# Side-chain swaps in a minibinder against a Paenibacillus YraN family protein

The target was a YraN family protein from Paenibacillus.

Target sequence: MTKSRKAAGTEGERLAQEHLALYGYEILDVNWRCKAGELDIVAKKDGTLIFVEVRARTASSMHAFGAPQESVDYRKRMKLRRLAEIYLLQTGRSGVPVRFDVIAVTLASIGGASDIRHIQNAL

Starting binder sequence: NIRAFERFFRKKARKFLKVYRKLKKKLKRSGGSKKDRRQLSNQKKKLRRLQKKFRKELKEEAQ

Folding the sequences together gives this model.
Amino acid sequence: MTKSRKAAGTEGERLAQEHLALYGYEILDVNWRCKAGELDIVAKKDGTLIFVEVRARTASSMHAFGAPQESVDYRKRMKLRRLAEIYLLQTGRSGVPVRFDVIAVTLASIGGASDIRHIQNAL
Amino acid sequence: NIRAFERFFRKKARKFLKVYRKLKKKLKRSGGSKKDRRQLSNQKKKLRRLQKKFRKELKEEAQ
């Protein structure tokens, strides 16, 4: 992973957490890991667990490739669903309703976000 | 496009999350003192107050 992509990813995740907090989500875990992989953000709202995938790009990267990716491919979706199952089992939350969201962040060159899009039920 | 009032509220949320993460880490490590649990409760109240103000601003902007 290049240095600028790693920095953009970290800032994007921070901005996504701020967004979730403002919009009434309780953040339960960030960068949760198990042997099968990792989950970016696990949040809760209205009795539902929400697994949030963060997509971040800089504004200059946007001009080269257009808008940030707001959907998740099939392989990634299946992996996220398996990780969510493991999370539910390990935290004793089996049977809790779940949802998968994407937060797409466009980073401003001077810091912060120029755009944040929260796509609910993105998987 | 991020509105100016949203940037204000995001800065406040950032400060909350810094304190919140420190408190959660401390509670996990030590089992949590009564003082630490009170601090966490106070931070959650601050966040709820902030969320109410933010929602009001969003509603005013949407009309």

All structures and binding outcomes were computed, and none was tested experimentally.

## R10D and K24A

Relative to the starting binder, which served as the first reference, R10D with K24A likely disfavored complex formation strongly. In the binder's first helix, Arg10 had packed against target Leu22, and Lys24 had donated a hydrogen bond to the backbone of target Leu28. Both replacements were shorter and removed a positive charge. No reliable pose emerged, so the loss could not be assigned to either swap, and the reference stood.

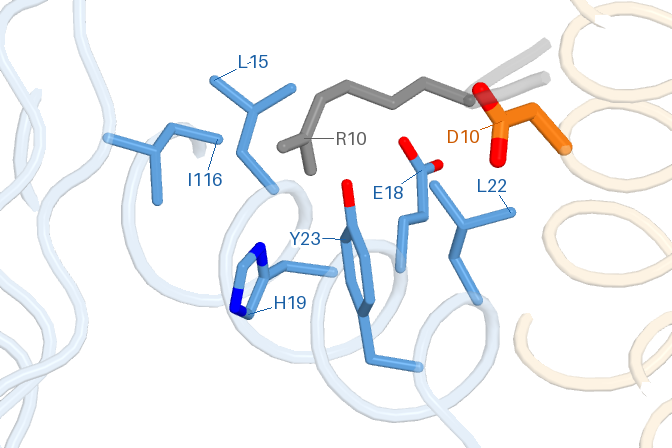
R10D is shown near target Glu18, His19 and Leu22, with the old side chain gray, the new one orange and target residues blue. The close-ups each come from a single predicted structure, whose polar contacts are dashed; some don't hold up in repeat predictions, and the text doesn't count them.

## F8K and L17V

Two changes were made to the first helix, F8K and L17V, and the predicted outcome for binding was an improvement. Position 8 had no persistent target contact as either residue. Binder Leu17 had touched target Gln17, Glu18 and Ala21, whereas the smaller valine touched only Gln17. Binder Arg21 exchanged its hydrogen bond to Gln17 for packing on target Val30, binder Lys28 formed a salt bridge with target Asp29, and binder Lys24 lost its hydrogen bond. The helix may have settled differently, but neither swap was isolated. This design became the reference.

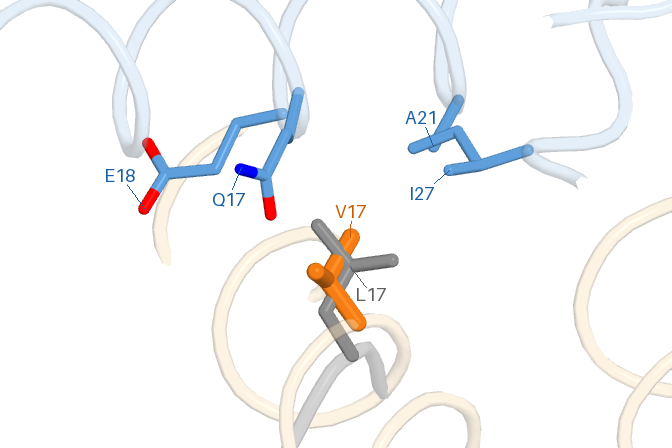
L17V is shown with target Gln17, Glu18, Ala21 and Ile27.

## L50E and Q51E

As a result of L50E and Q51E, predicted affinity decreased sharply. In the binder's second helix, both original residues had rested on target Leu22, and Gln51 had also hydrogen-bonded to the backbone of target Ala21. The design yielded no dependable pose and was dropped. Carboxylates are costly to bury against a leucine, and glutamate lacks glutamine's hydrogen-bond donor, so either swap could have been responsible.

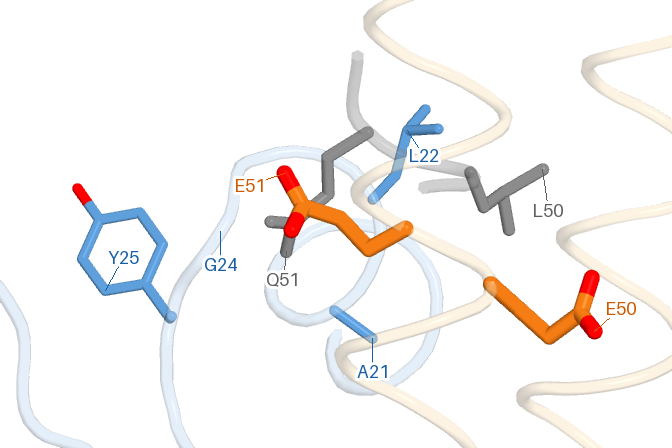
Q51E and L50E are shown near target Ala21, Leu22 and Gly24.

## R21E and L47Y

When R21E and L47Y were introduced into the reference, modelled binding was greatly weakened. Binder Arg21 had lain against target Val30, and binder Leu47 against target Ala21. The variant could not be placed with confidence and was discarded. Glutamate may have been repelled by nearby target Asp29, or tyrosine may have been too bulky for the space beside Ala21.

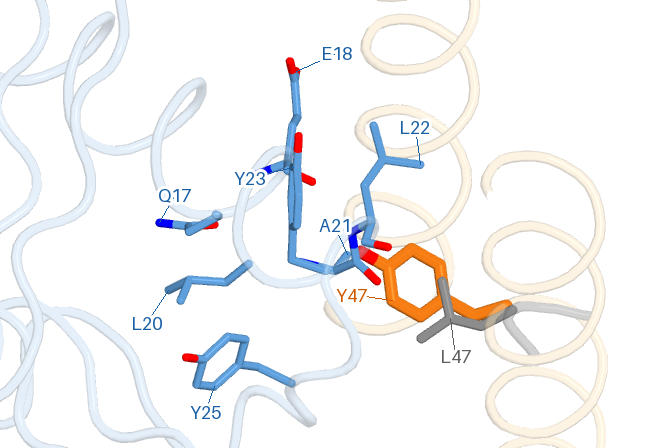
L47Y is shown near target Leu20, Ala21 and Leu22, with the variant laid onto the earlier design's pose.

## R21V

R21V alone likely favored complex formation by a wide margin. Valine packed on target Val30 as arginine had, but without bringing a charge to that nonpolar side chain, which plausibly explained the gain. Binder Ile2, Val17 and Lys24 gained packing on target Asp115, Glu18 and Leu28, respectively. Binder Tyr20 lost a hydrogen bond to target Glu26, and binder Leu47 loosened from target Ala21. The design became the reference, carrying F8K, L17V and R21V.

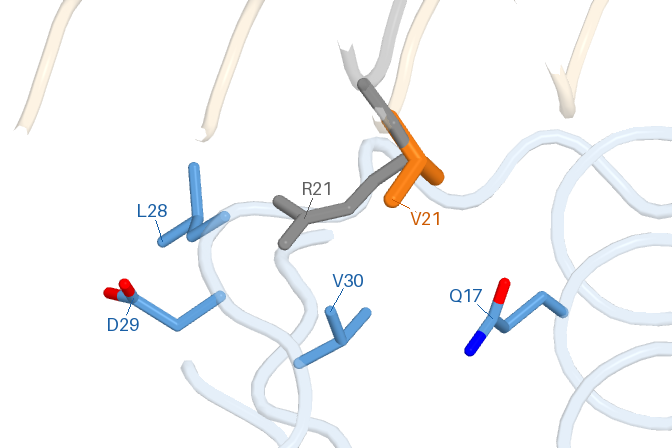
R21V is shown with target Gln17, Leu28, Asp29 and Val30.

## F9M

The next change to the binder was F9M, and the computed outcome was a steep decline in binding. Methionine still touched target Leu22, as Phe9 had. At the binder's N-terminus, however, Asn1 lost its backbone hydrogen bond to target Asp115, and Ile2 left target Asp115 and Ile116. A rigid ring may have supported this end of the interface better than a flexible chain, although the contacts did not show how. Phe9 was retained.

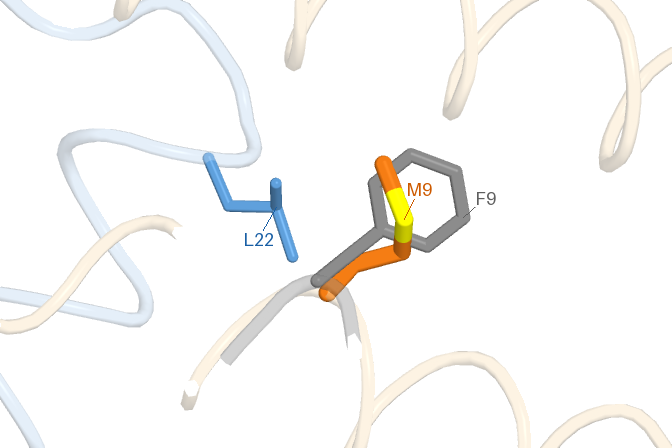
F9M is shown beside target Leu22.

## Y20M and F54W

With Y20M and F54W, predicted affinity fell substantially. Binder Tyr20 had packed on target Ile27 and hydrogen-bonded to its backbone, whereas methionine made no lasting contact. In the second helix, Trp54 covered target Leu22 and Tyr23 as Phe54 had. The pose shifted and the N-terminal contacts were lost, while new ones included a salt bridge from binder Lys24 to target Glu26. Either the missing tyrosine or the larger ring could have moved the binder. Neither swap was kept.

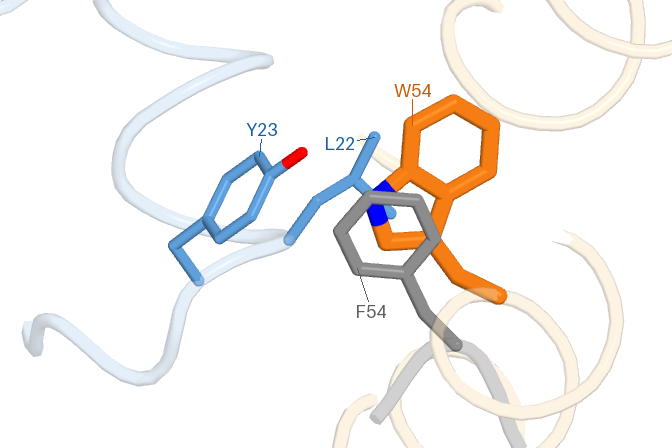
F54W is shown with target Leu22 and Tyr23.

## V21A and L47F

Introducing V21A and L47F into the reference markedly weakened predicted binding. Alanine no longer reached target Val30, and binder Tyr20, Lys24 and Lys28 lost their packing along the target strand from Ile27 to Asp29. Binder Phe47 packed on target Ala21 and Leu22, where leucine had only grazed Ala21. That added contact apparently did not offset the looser hold on the strand, and the ring might itself have contributed to the loosening. The reference was unchanged.

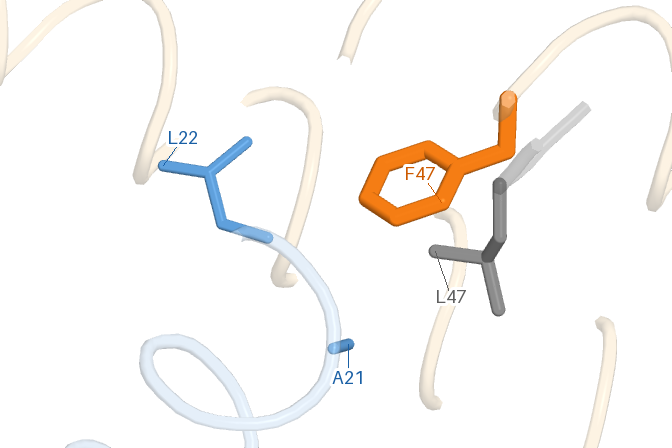
L47F is shown with target Ala21 and Leu22.

## R14N

R14N likely disfavored complex formation. The binder's Arg14 had formed salt bridges with target Glu11 and Glu18, despite lying close to the like charge of the target's own Arg14. Asparagine hydrogen-bonded to that arginine and still touched Glu18, but the salt bridges were gone, as was some packing by binder Ile2, Val17 and Lys28. Attraction to the glutamates seemed to outweigh the repulsion, and arginine was retained.

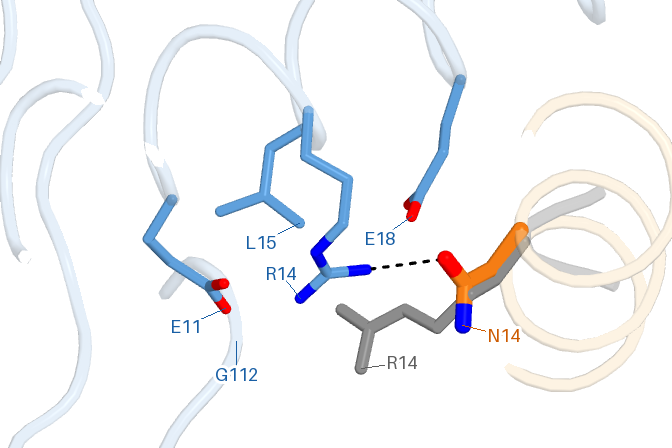
R14N is shown with target Glu11, Arg14 and Glu18.

## R14Y and L50S

R14Y and L50S were made together, and the predicted outcome was a large decline in binding. Binder Tyr14 packed on target Arg14 and Glu18 but, like asparagine, could form no salt bridge. Binder Ser50 lost leucine's contact with target Leu22. Binder Tyr20 gave up its packing on target Ile27 and gained a hydrogen bond to target Glu26. The decline exceeded that for R14N, suggesting an added cost from uncovering Leu22, although tyrosine could also have been responsible. The design was set aside.

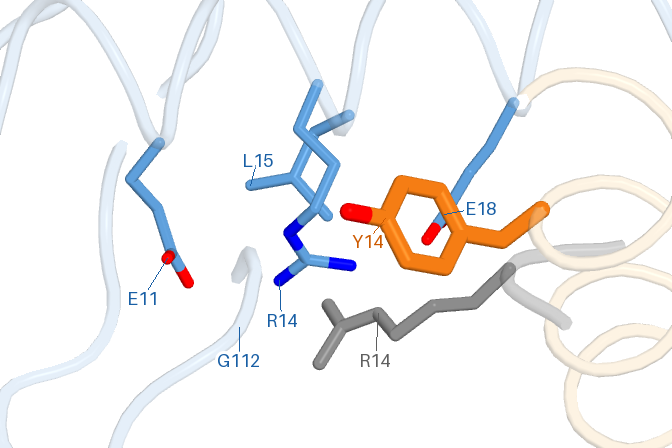
R14Y is shown with target Glu11, Arg14 and Glu18.

## A13N

As a result of A13N, computed affinity dropped steeply. Binder Ala13, in the first helix, had packed directly on target Leu22, and the asparagine variant had no credible pose. The site probably left little room for a larger, polar side chain, and asparagine is also a poorer helix former. Alanine was kept.

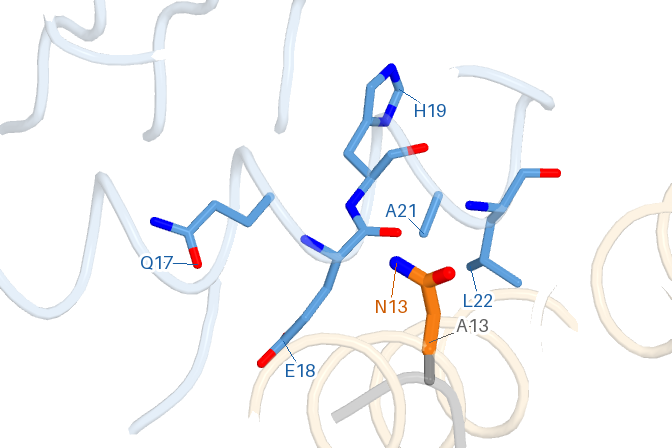
A13N is shown near target Glu18, Ala21 and Leu22, with the variant laid onto the earlier design's pose.

## Y20D

When Y20D was introduced, modelled binding to the target was weakened. Aspartate only brushed target Ile27 and did not reproduce tyrosine's backbone hydrogen bond. Binder Lys24 and Lys28 traded packing for polar contacts, including a salt bridge from Lys24 to target Glu26. These apparently did not replace a ring that both covered Ile27 and bonded to the strand. Tyr20 stayed in the reference.

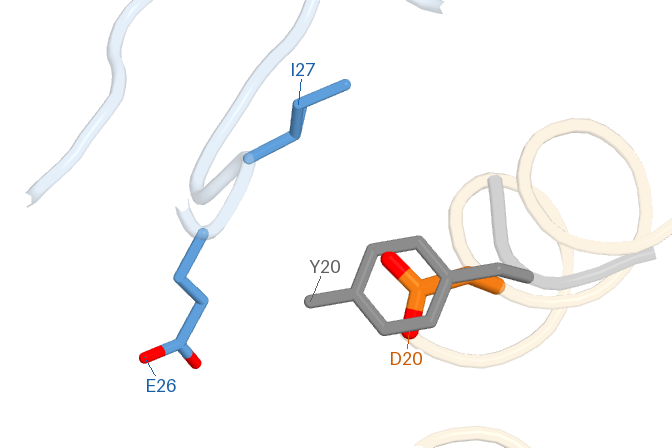
Y20D is shown with target Glu26 and Ile27.

## F9Y and K24V

F9Y with K24V likely left complex formation essentially unaffected. Binder Tyr9 kept the ring contact with target Leu22, while binder Val24 only skimmed target Ile27, Leu28 and Asp29. Binder Asn1 and Ile2 lost their contacts, as with F9M, but here binder Arg3 formed a salt bridge with target Asp115, and binder Arg10 packed on target Glu18 and Ile116. These gains may have balanced the losses, or the swaps may have offset each other. Neither was carried forward.

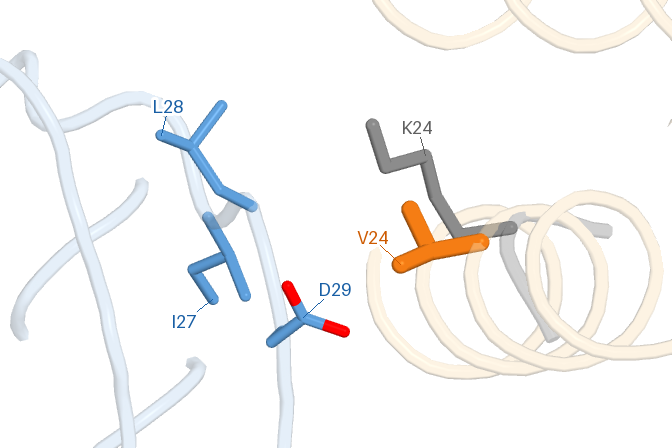
K24V is shown with target Ile27, Leu28 and Asp29.

## I2R and Y20F

The binder next received I2R and Y20F, and the expected outcome for binding was a decline. In the N-terminal loop, Ile2 had packed on target Ala113, Asp115 and Ile116, whereas arginine found no stable partner. Binder Phe20, lacking the hydroxyl, lost the bond to the target Ile27 backbone and packed on target Glu26 instead. Binder Arg10 gained packing but lost its hydrogen bond to target His19. Both swaps removed contacts, so their effects could not be separated, and the reference stood.

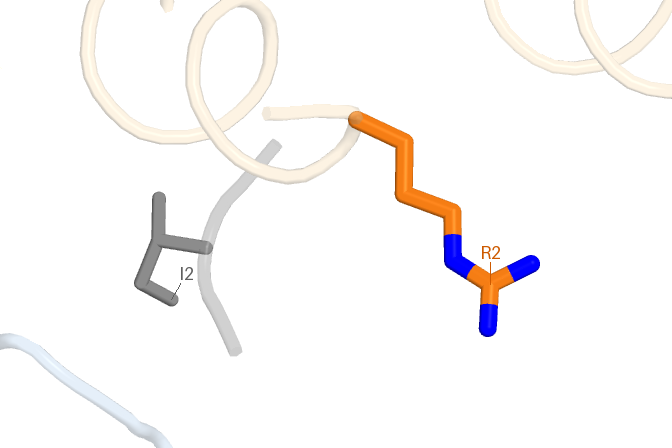
I2R is shown with the old binder laid onto the new pose and no target residue close enough to be drawn.

## K24L and Q51H

As a result of K24L and Q51H, predicted affinity increased. Binder Leu24 packed on both target Ile27 and Leu28, where lysine had packed only on Leu28. Binder Gln51 had rested on target Leu22 and Gly24; histidine hydrogen-bonded to the backbone of both and packed on target Tyr23 and Gly24. Leucine plausibly suited the nonpolar strand, and histidine the exposed backbone at the end of the target helix, but neither was tested alone. This design became the reference.

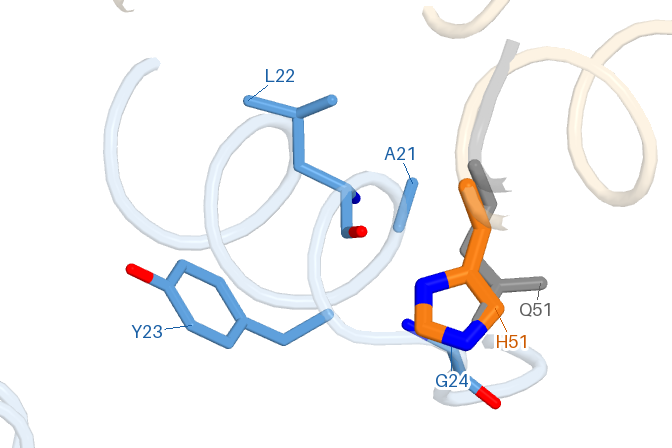
Q51H is shown with target Ala21, Leu22, Tyr23 and Gly24.

## K28M and L47F

When K28M and L47F were introduced into the reference, predicted binding was weakened. Binder Met28 touched target Asp29 but could not form lysine's salt bridge. Binder Phe47 packed on target Ala21, as leucine had. The lost charge pair was a plausible cause, although every design with an aromatic residue at position 47 had also fared worse. Neither swap was adopted.

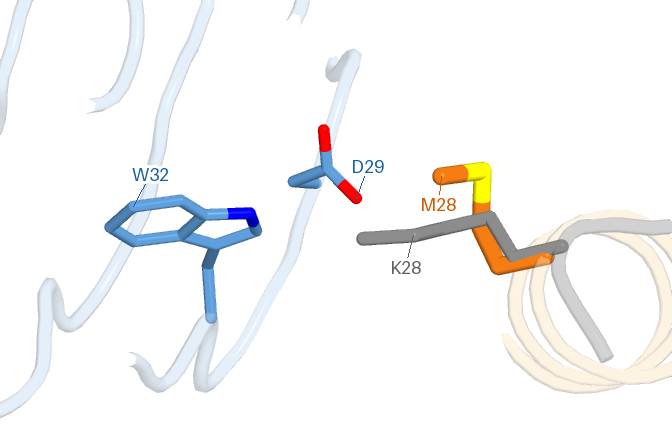
K28M is shown with target Asp29 and Trp32.

## The final design

The best design carried F8K, L17V, R21V, K24L and Q51H. Its interface was modelled with confidence, and its predicted binding was far better than that of the starting binder.

Final binder sequence: NIRAFERKFRKKARKFVKVYVKLLKKLKRSGGSKKDRRQLSNQKKKLRRLHKKFRKELKEEAQ

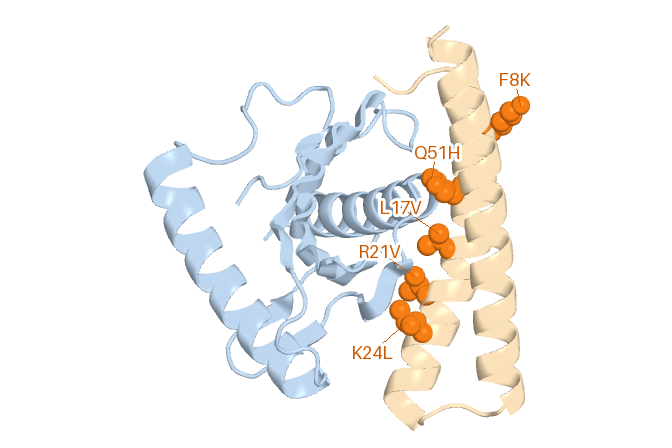
The whole final complex is shown with the target pale blue, the binder pale orange and the side chains that differ from the start as orange spheres.

## What the predictions favored

Around target Leu22 and Tyr23, the predictions favored a largely nonpolar cover: an aromatic ring at binder position 9, alanine at 13, leucine at 47 and 50, and phenylalanine at 54. Histidine at 51 added hydrogen bonds to the adjoining target backbone. Methionine at 9 and asparagine at 13 were each strongly disfavored alone. Designs with acids at 10, 50 or 51, serine at 50 or larger rings at 47 or 54 also fared worse, though always with a second swap.

Along the target strand from Ile27 to Val30, the predictions favored tyrosine at binder position 20, with both ring and hydroxyl, and aliphatic residues at 21 and 24. R21V gave the clearest single gain, although in the final model it was binder Lys25 that packed on Val30. Designs that replaced Tyr20, or put alanine or glutamate at 21, lost ground.

At the edges, the favored designs kept binder Arg14 near target Glu11 and Glu18, binder Lys28 against target Asp29, and binder Ile2 on target Asp115 and Ile116. Overall, the predictions favored close nonpolar packing on the target helix and strand, hydrogen bonds to exposed backbone, and positive charge facing the target's acidic side chains.